# Nanobody variants against a bacterial DUF4280 domain-containing protein

The target, a bacterial DUF4280 domain-containing protein: MSLAVVGETSVLQCSFGATPSPLIVLPDRTVMAESMLMGNILDFIPIANIEPFGMCRSKQNPAVRAAMAASGGAVQTAPCVPATVTPWISGALTVMVMGAPAIDQTAMLMCTWAGIIRIVEPGEFTVMVP

The starting nanobody (both chains are numbered sequentially): QVQLVESGGGMVQPGGSLRLSCAASGFTGSDYGTHWVRRAPGKGPEWVSAINSSGDSTYYADSVKGRFTISRDNAKNTLYLQMNSLKPEDTALYYCAKTVRYSGGGYIARVYWGQGTQVTVSS

Predicted complex (target, then binder):
Amino acid sequence: MSLAVVGETSVLQCSFGATPSPLIVLPDRTVMAESMLMGNILDFIPIANIEPFGMCRSKQNPAVRAAMAASGGAVQTAPCVPATVTPWISGALTVMVMGAPAIDQTAMLMCTWAGIIRIVEPGEFTVMVP
Amino acid sequence: QVQLVESGGGMVQPGGSLRLSCAASGFTGSDYGTHWVRRAPGKGPEWVSAINSSGDSTYYADSVKGRFTISRDNAKNTLYLQMNSLKPEDTALYYCAKTVRYSGGGYIARVYWGQGTQVTVSS
Repeated sequence: MSLAVVGETSVLQCSFGATPSPLIVLPDRTVMAESMLMGNILDFIPIANIEPFGMCRSKQNPAVRAAMAASGGAVQTAPCVPATVTPWISGALTVMVMGAPAIDQTAMLMCTWAGIIRIVEPGEFTVMVP
Repeated sequence: QVQLVESGGGMVQPGGSLRLSCAASGFTGSDYGTHWVRRAPGKGPEWVSAINSSGDSTYYADSVKGRFTISRDNAKNTLYLQMNSLKPEDTALYYCAKTVRYSGGGYIARVYWGQGTQVTVSS
């Protein structure tokens, strides 16, 4: 059992990102926790749902490699552009939001550049999903 | 008193142009970025465009690429959407949204929404 993740107030962090970002949930649904919209595993679209995580330090990111090459290794980061191409992997999947499983606090999202995006704060504290 | 106020909507014939504005006020946190989202009659919201805090990275939905241009004027805390070659399917209520971070004993992130401005494209 873990907490449901909501838009507006949740905090995400990428393992290669310099700063956390919120989850953006578009208001196309009515399922809420604490009057905030609940996310589902399809809320993974770069920029529209997943904001950049500041500077990325993954050496699998072509922009990071380009910055390293241009600086002779002095610069080892580049601005994050989330490369999220598959849905969230959620833990307990018995609650559906708009026909897709809800995101819970244990969920993970993979970035193509090897980053792991995790839920640092679910944004609400009263709704548990099994 | 956080506010996002959209303006510049109206009625226009197909092929016409409009420029939307979103004025932001009352924000004390760090700016992550700003977005345009639209809702057509009887439909769910559709993400349209985004721009980062410095204005040097812009993003567009496929349905509007080449026709719409997002920009921002940070001195005026204002976001713009220039809409050209408008089509009837662009008829919608257009909202701006702003993502911010507040520091205050922890990392807090918020998404704020405006009230929307109506765009109607019809002959």

All structures and binding effects described here are computed predictions, and none is an experimental measurement.

1. What would you expect R101L, in the binder's CDR3, to do to binding? It is predicted to strengthen it greatly. The arginine only grazes target T19, whereas leucine rests against target V11, a nonpolar neighbor that probably suits it better. Elsewhere, binder R110 gains a salt bridge to target E124, while binder V111 loses its backbone hydrogen bond with target E8 and its contact with P22. The R101L variant becomes the parent, the design on which further mutations are made.

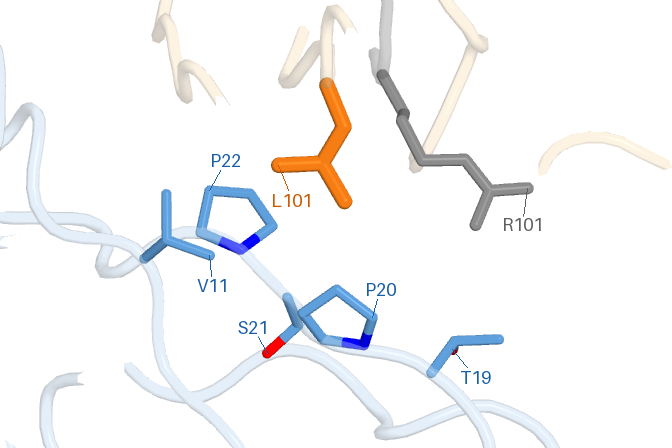
R101L, with the old side chain in gray, the new one in orange, and target V11, T19, P20, S21 and P22 in blue. Throughout, dashed lines are the polar contacts of just the one model drawn; the description keeps to bonds found in a majority of the models.

2. How does A109E, in CDR3, stack up against the parent? It falls far behind in predicted binding. The alanine's methyl group lies against target T9 and P22, and the glutamate variant cannot be placed reliably on the target. A long, charged side chain may not fit where the loop comes this close. A109 stays.

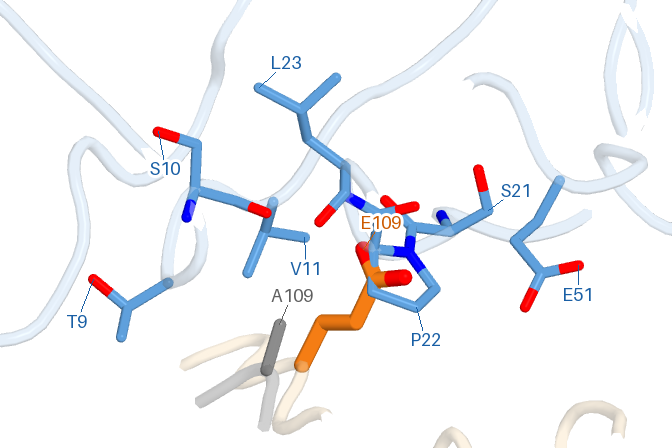
A109E laid onto the parent's pose, near target T9, S21, P22 and E51.

3. Does L101W improve binding to the target? No, it is predicted to be a large regression. Leucine touches target V11, but tryptophan finds no lasting partner. The salt bridge from binder R110 to target E124 also goes, amid other shifts, although binder V111 regains its backbone bond with target E8. Hydrophobicity alone seems insufficient here, and the indole may be too bulky. The parent keeps leucine.

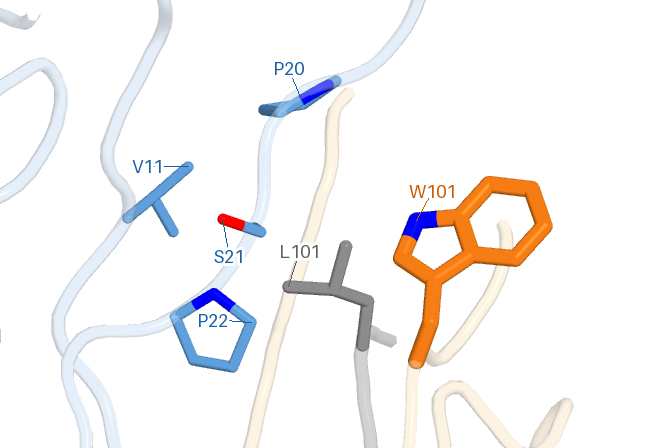
L101W beside target V11, P20, S21 and P22.

4. Will T99N, in CDR3, let the binder engage the target more strongly? No, it is expected to bind far less strongly. Threonine sits among target P22, I24 and E51 and hydrogen-bonds to E51, while the asparagine variant has no dependable bound structure. An amide can also donate hydrogen bonds, but its greater length and different geometry may suit this spot poorly. The mutation is dropped.

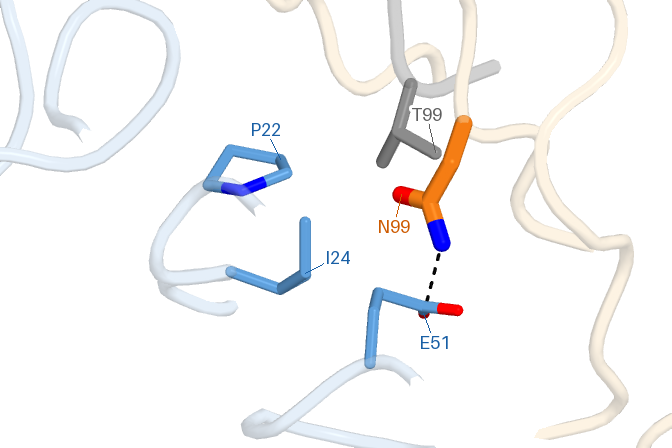
T99N with target P22, I24 and E51.

5. Is Y59W, in CDR2, a neutral change for binding? No, it is predicted to be detrimental. Tryptophan keeps the tyrosine's contact with target I47 and also reaches P52. In CDR3, however, L101 leaves target V11 and R110 loses target E124, while contacts form with target T9 and E8. The local contacts do not explain the decline, though the larger ring may shift how the binder sits. Y59 stays.

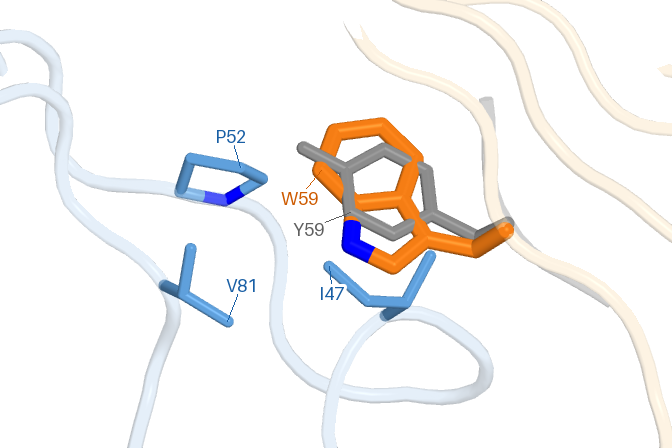
Y59W with target I47, P52 and V81.

6. Does the L101N variant lose affinity? Yes, predicted affinity drops sharply. Leucine's contact with target V11 gives way to a complex too uncertain to interpret. Asparagine is close to leucine in size but polar. Taken with arginine and tryptophan, this suggests that position 101 needs both moderate size and nonpolar character. Leucine is retained.

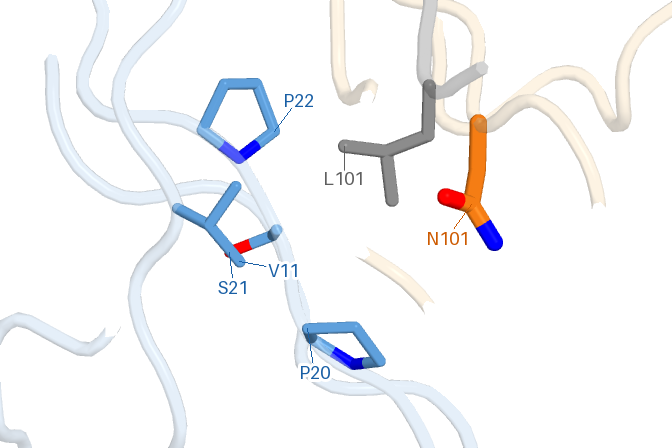
L101N near target V11, P20, S21 and P22.

7. What, if anything, should T99S do to the strength of binding? It is predicted to strengthen it. Serine keeps the hydrogen bond to target E51 while giving up threonine's close packing with P22, I24 and E51. Lost contacts do not explain a gain, but the hydroxyl may be the part that matters, and it may settle more easily without the adjacent methyl. The parent is now R101L/T99S.

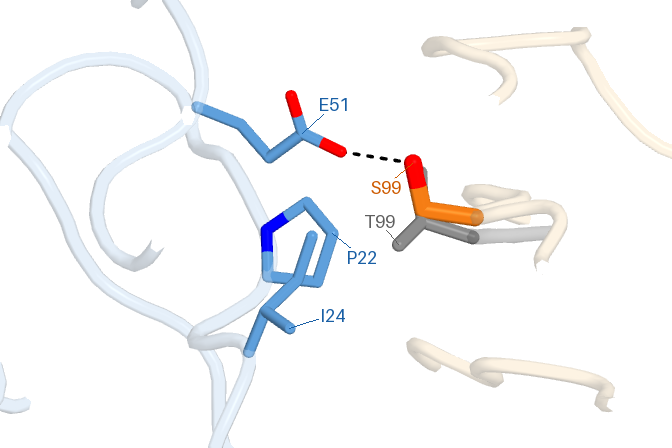
T99S beside target P22, I24 and E51.

8. How does V111H, in CDR3, compare with the parent on binding? It is modelled as far behind. In this parent, valine lies against target E8, and the hydrogen bond between their backbones is present again. The histidine variant yields no trustworthy arrangement of the two proteins. Its ring may be too large for such a close approach of the main chains. V111 stays.

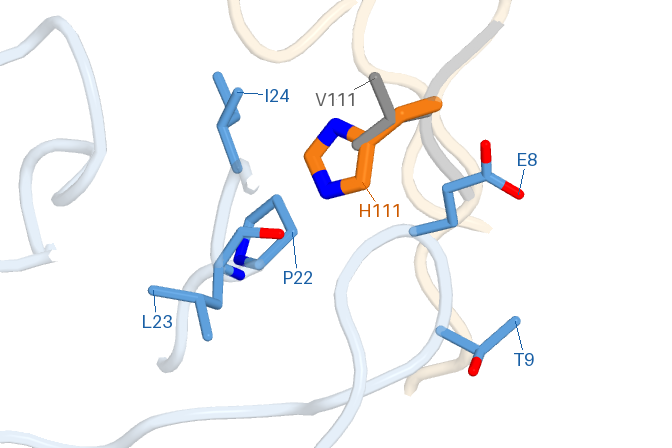
V111H laid onto the parent's pose, with target E8, T9, P22, L23 and I24.

9. Does H35I, in CDR1, represent an improvement in binding? No, the prediction is a severe regression. Histidine touches target I24 and I47 and hydrogen-bonds to E51. Isoleucine might suit the nonpolar neighbors, but its side chain cannot bond to the glutamate. That is a plausible cause, although the variant's position on the target is unresolved. The mutation is set aside.

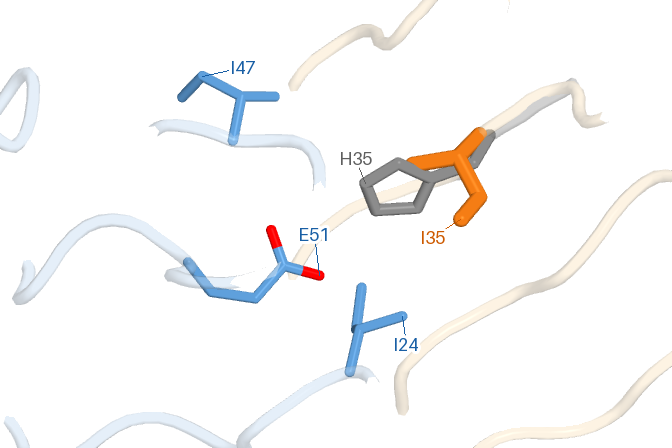
H35I laid onto the parent's pose, with target I24, I47 and E51.

10. Will V111K make the binder hold the target more tightly? No, its predicted hold is much weaker. Valine's contact and backbone bond with target E8 might suggest room for a salt bridge, yet the lysine variant finds no convincing way to sit. As with histidine, the likely difficulty is a larger, polar side chain in a space suited to a compact, nonpolar one. Valine is kept.

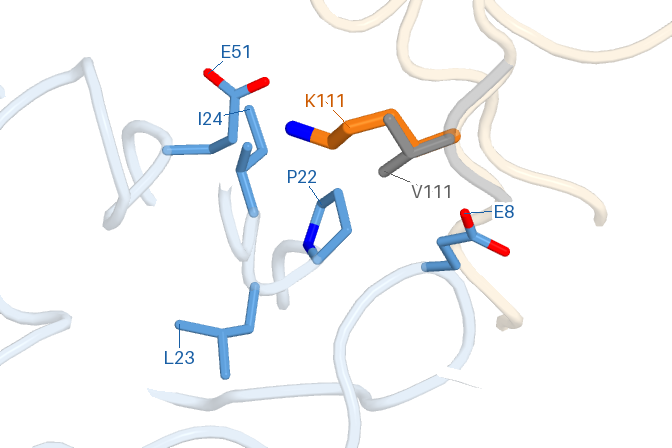
V111K laid onto the parent's pose, near target E8, P22, I24 and E51.

11. Is H35L neutral as far as binding goes? No, it is computed to be highly detrimental. Leucine branches differently from isoleucine, but it too leaves the complex poorly defined. Both results suggest that a nonpolar group beside target I24 and I47 cannot replace histidine's flat ring and its hydrogen bond to E51. H35 stays.

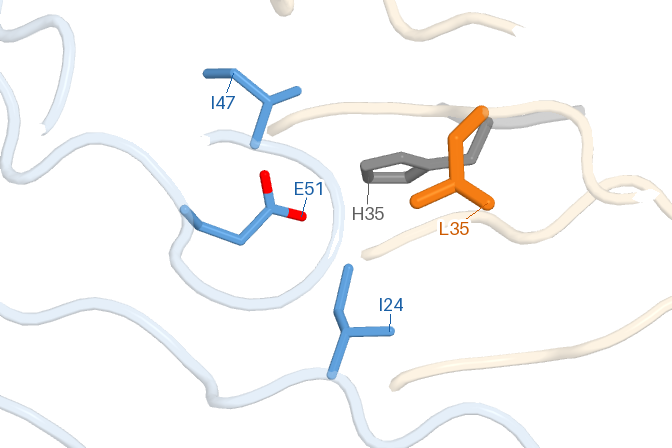
H35L laid onto the parent's pose, beside target I24, I47 and E51.

12. Does A50I, in CDR2, cost the binder affinity? Yes, a great deal of predicted affinity is lost. Alanine only brushes target I47, and the isoleucine variant has no reliable placement. A light contact need not mean an empty pocket: the added bulk may crowd I47 or the binder's own side chains around it. The parent keeps alanine.

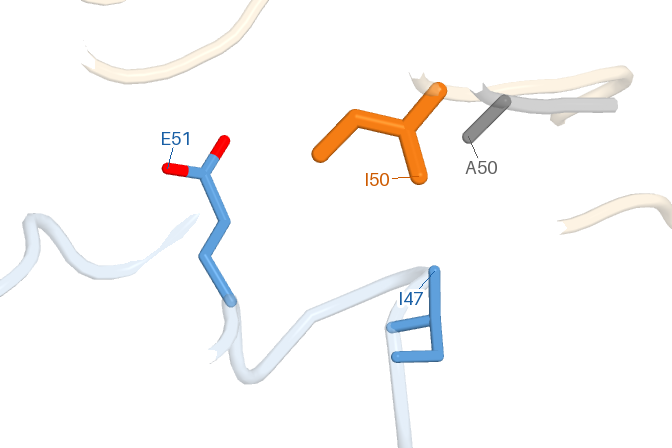
A50I with target I47 and E51.

13. What effect on binding would you expect from S99I? It is predicted to weaken it greatly. Isoleucine removes the hydroxyl that bonds to target E51 and adds bulk, and the resulting complex is uncertain. With serine ahead of threonine, and asparagine and isoleucine both faring badly, position 99 appears to favor a small side chain bearing a hydroxyl. Serine stays.

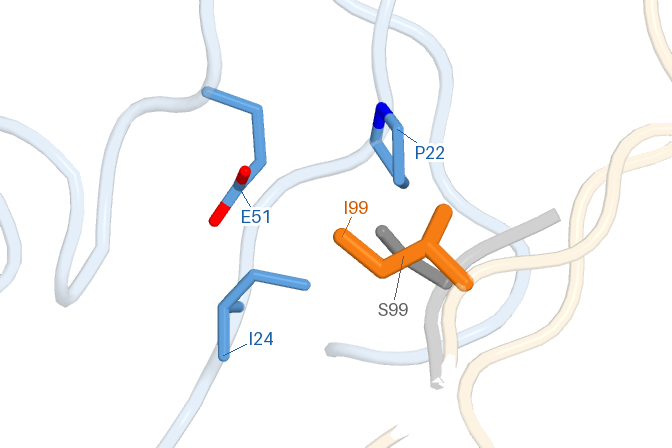
S99I near target P22, I24 and E51.

14. Where does H35Y stand relative to the parent? It stands far behind in computed binding, with no credible bound structure. Tyrosine offers a ring and a hydrogen-bond donor, as histidine does, but its donor lies much farther from the backbone. It probably cannot fit beside target I24 and I47 while bonding to E51, a combination that isoleucine and leucine also cannot supply. Histidine is retained.

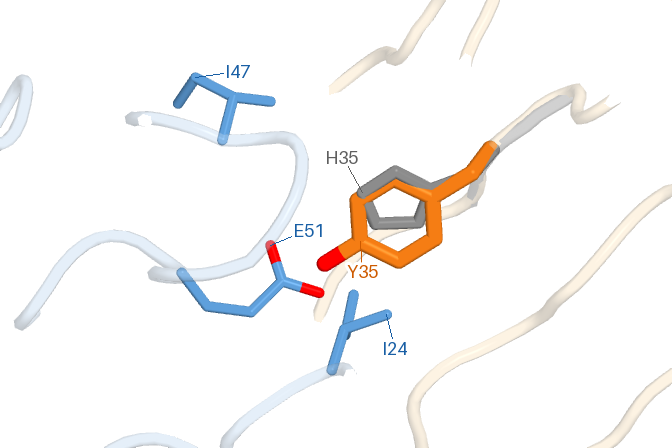
H35Y laid onto the parent's pose, among target I24, I47 and E51.

15. Is Y107R, in CDR3, an improvement in binding? No, it is predicted to be a regression. Tyrosine lies against target P20, whereas arginine merely skims V11, and binder A109 loses touch with target T9. Aromatic rings often pair well with proline, and a flexible, charged chain is probably a poorer match. Y107 stays.

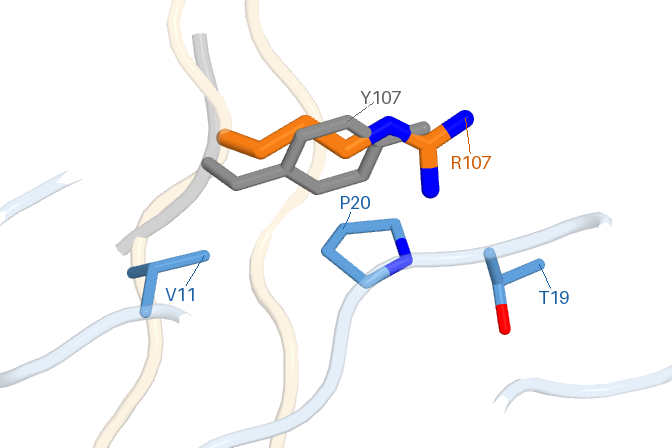
Y107R with target V11, T19 and P20.

16. Will Y32I, in CDR1, let the binder engage the target more strongly? Yes, it is predicted to bind more strongly. Tyrosine hydrogen-bonds to target T19 and the backbones of P20 and P52, and touches S21, P22, E51 and P52. Isoleucine keeps only the S21 and E51 contacts. However, binder S99 now meets target P22 and E51, and binder L101 reaches target T19, although binder A109 loses target T9. The smaller side chain may let CDR3 settle closer, outweighing the lost hydrogen bonds. Y32I is carried forward.

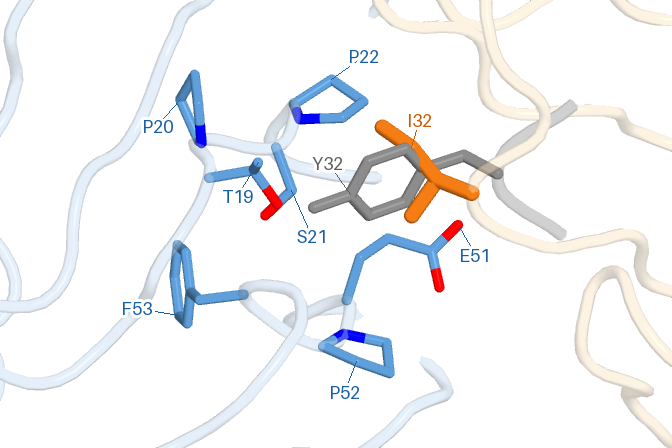
Y32I among target T19, P20, S21, P22, E51 and P52.

The best design overall is Y32I/T99S/R101L, which has a confidently modelled interface and is predicted to bind far better than the starting nanobody: QVQLVESGGGMVQPGGSLRLSCAASGFTGSDIGTHWVRRAPGKGPEWVSAINSSGDSTYYADSVKGRFTISRDNAKNTLYLQMNSLKPEDTALYYCAKSVLYSGGGYIARVYWGQGTQVTVSS

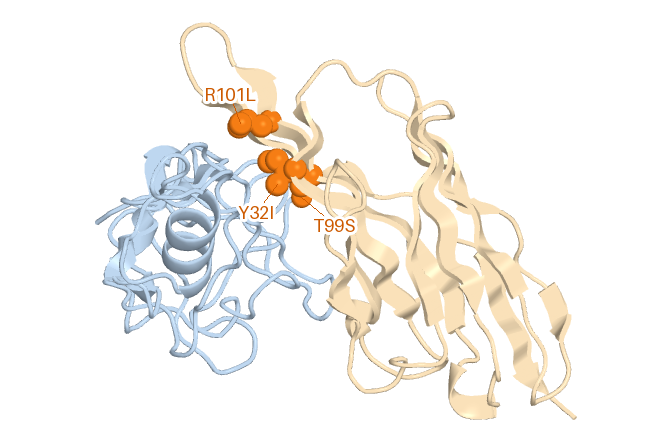
The whole final complex, with the target in pale blue, the binder in pale orange and the Y32I/T99S/R101L side chains as orange spheres.

The predictions favor a binder that meets target E51 with precisely sized hydrogen-bond partners: histidine at 35, which also lies against target I24 and I47, and a small hydroxyl at 99, preferably serine. Along the target loop from T19 to P22, they favor medium-sized aliphatic residues at binder positions 32 and 101, tyrosine at 107 and alanine at 109. In the final complex, binder L101 rests on target T19 and P20, having earlier touched V11. Valine is preferred at 111, where the backbone bonds to target E8, and tyrosine at 59, beside target I47.

The binder's framework also contributes contacts, though no trial tests them. V37, R39, P45 and W113 cover the target stretch from L26 to D28, and binder W47 touches target A48.

The predictions disfavor added bulk at binder positions 50, 59, 109 and 111, a charged residue at 107, polar or very large residues at 101, and replacements at 35 or 99 that remove or reposition the group bonding to target E51. Across this surface, they appear to reward a close fit in size and chemistry more than a larger side chain.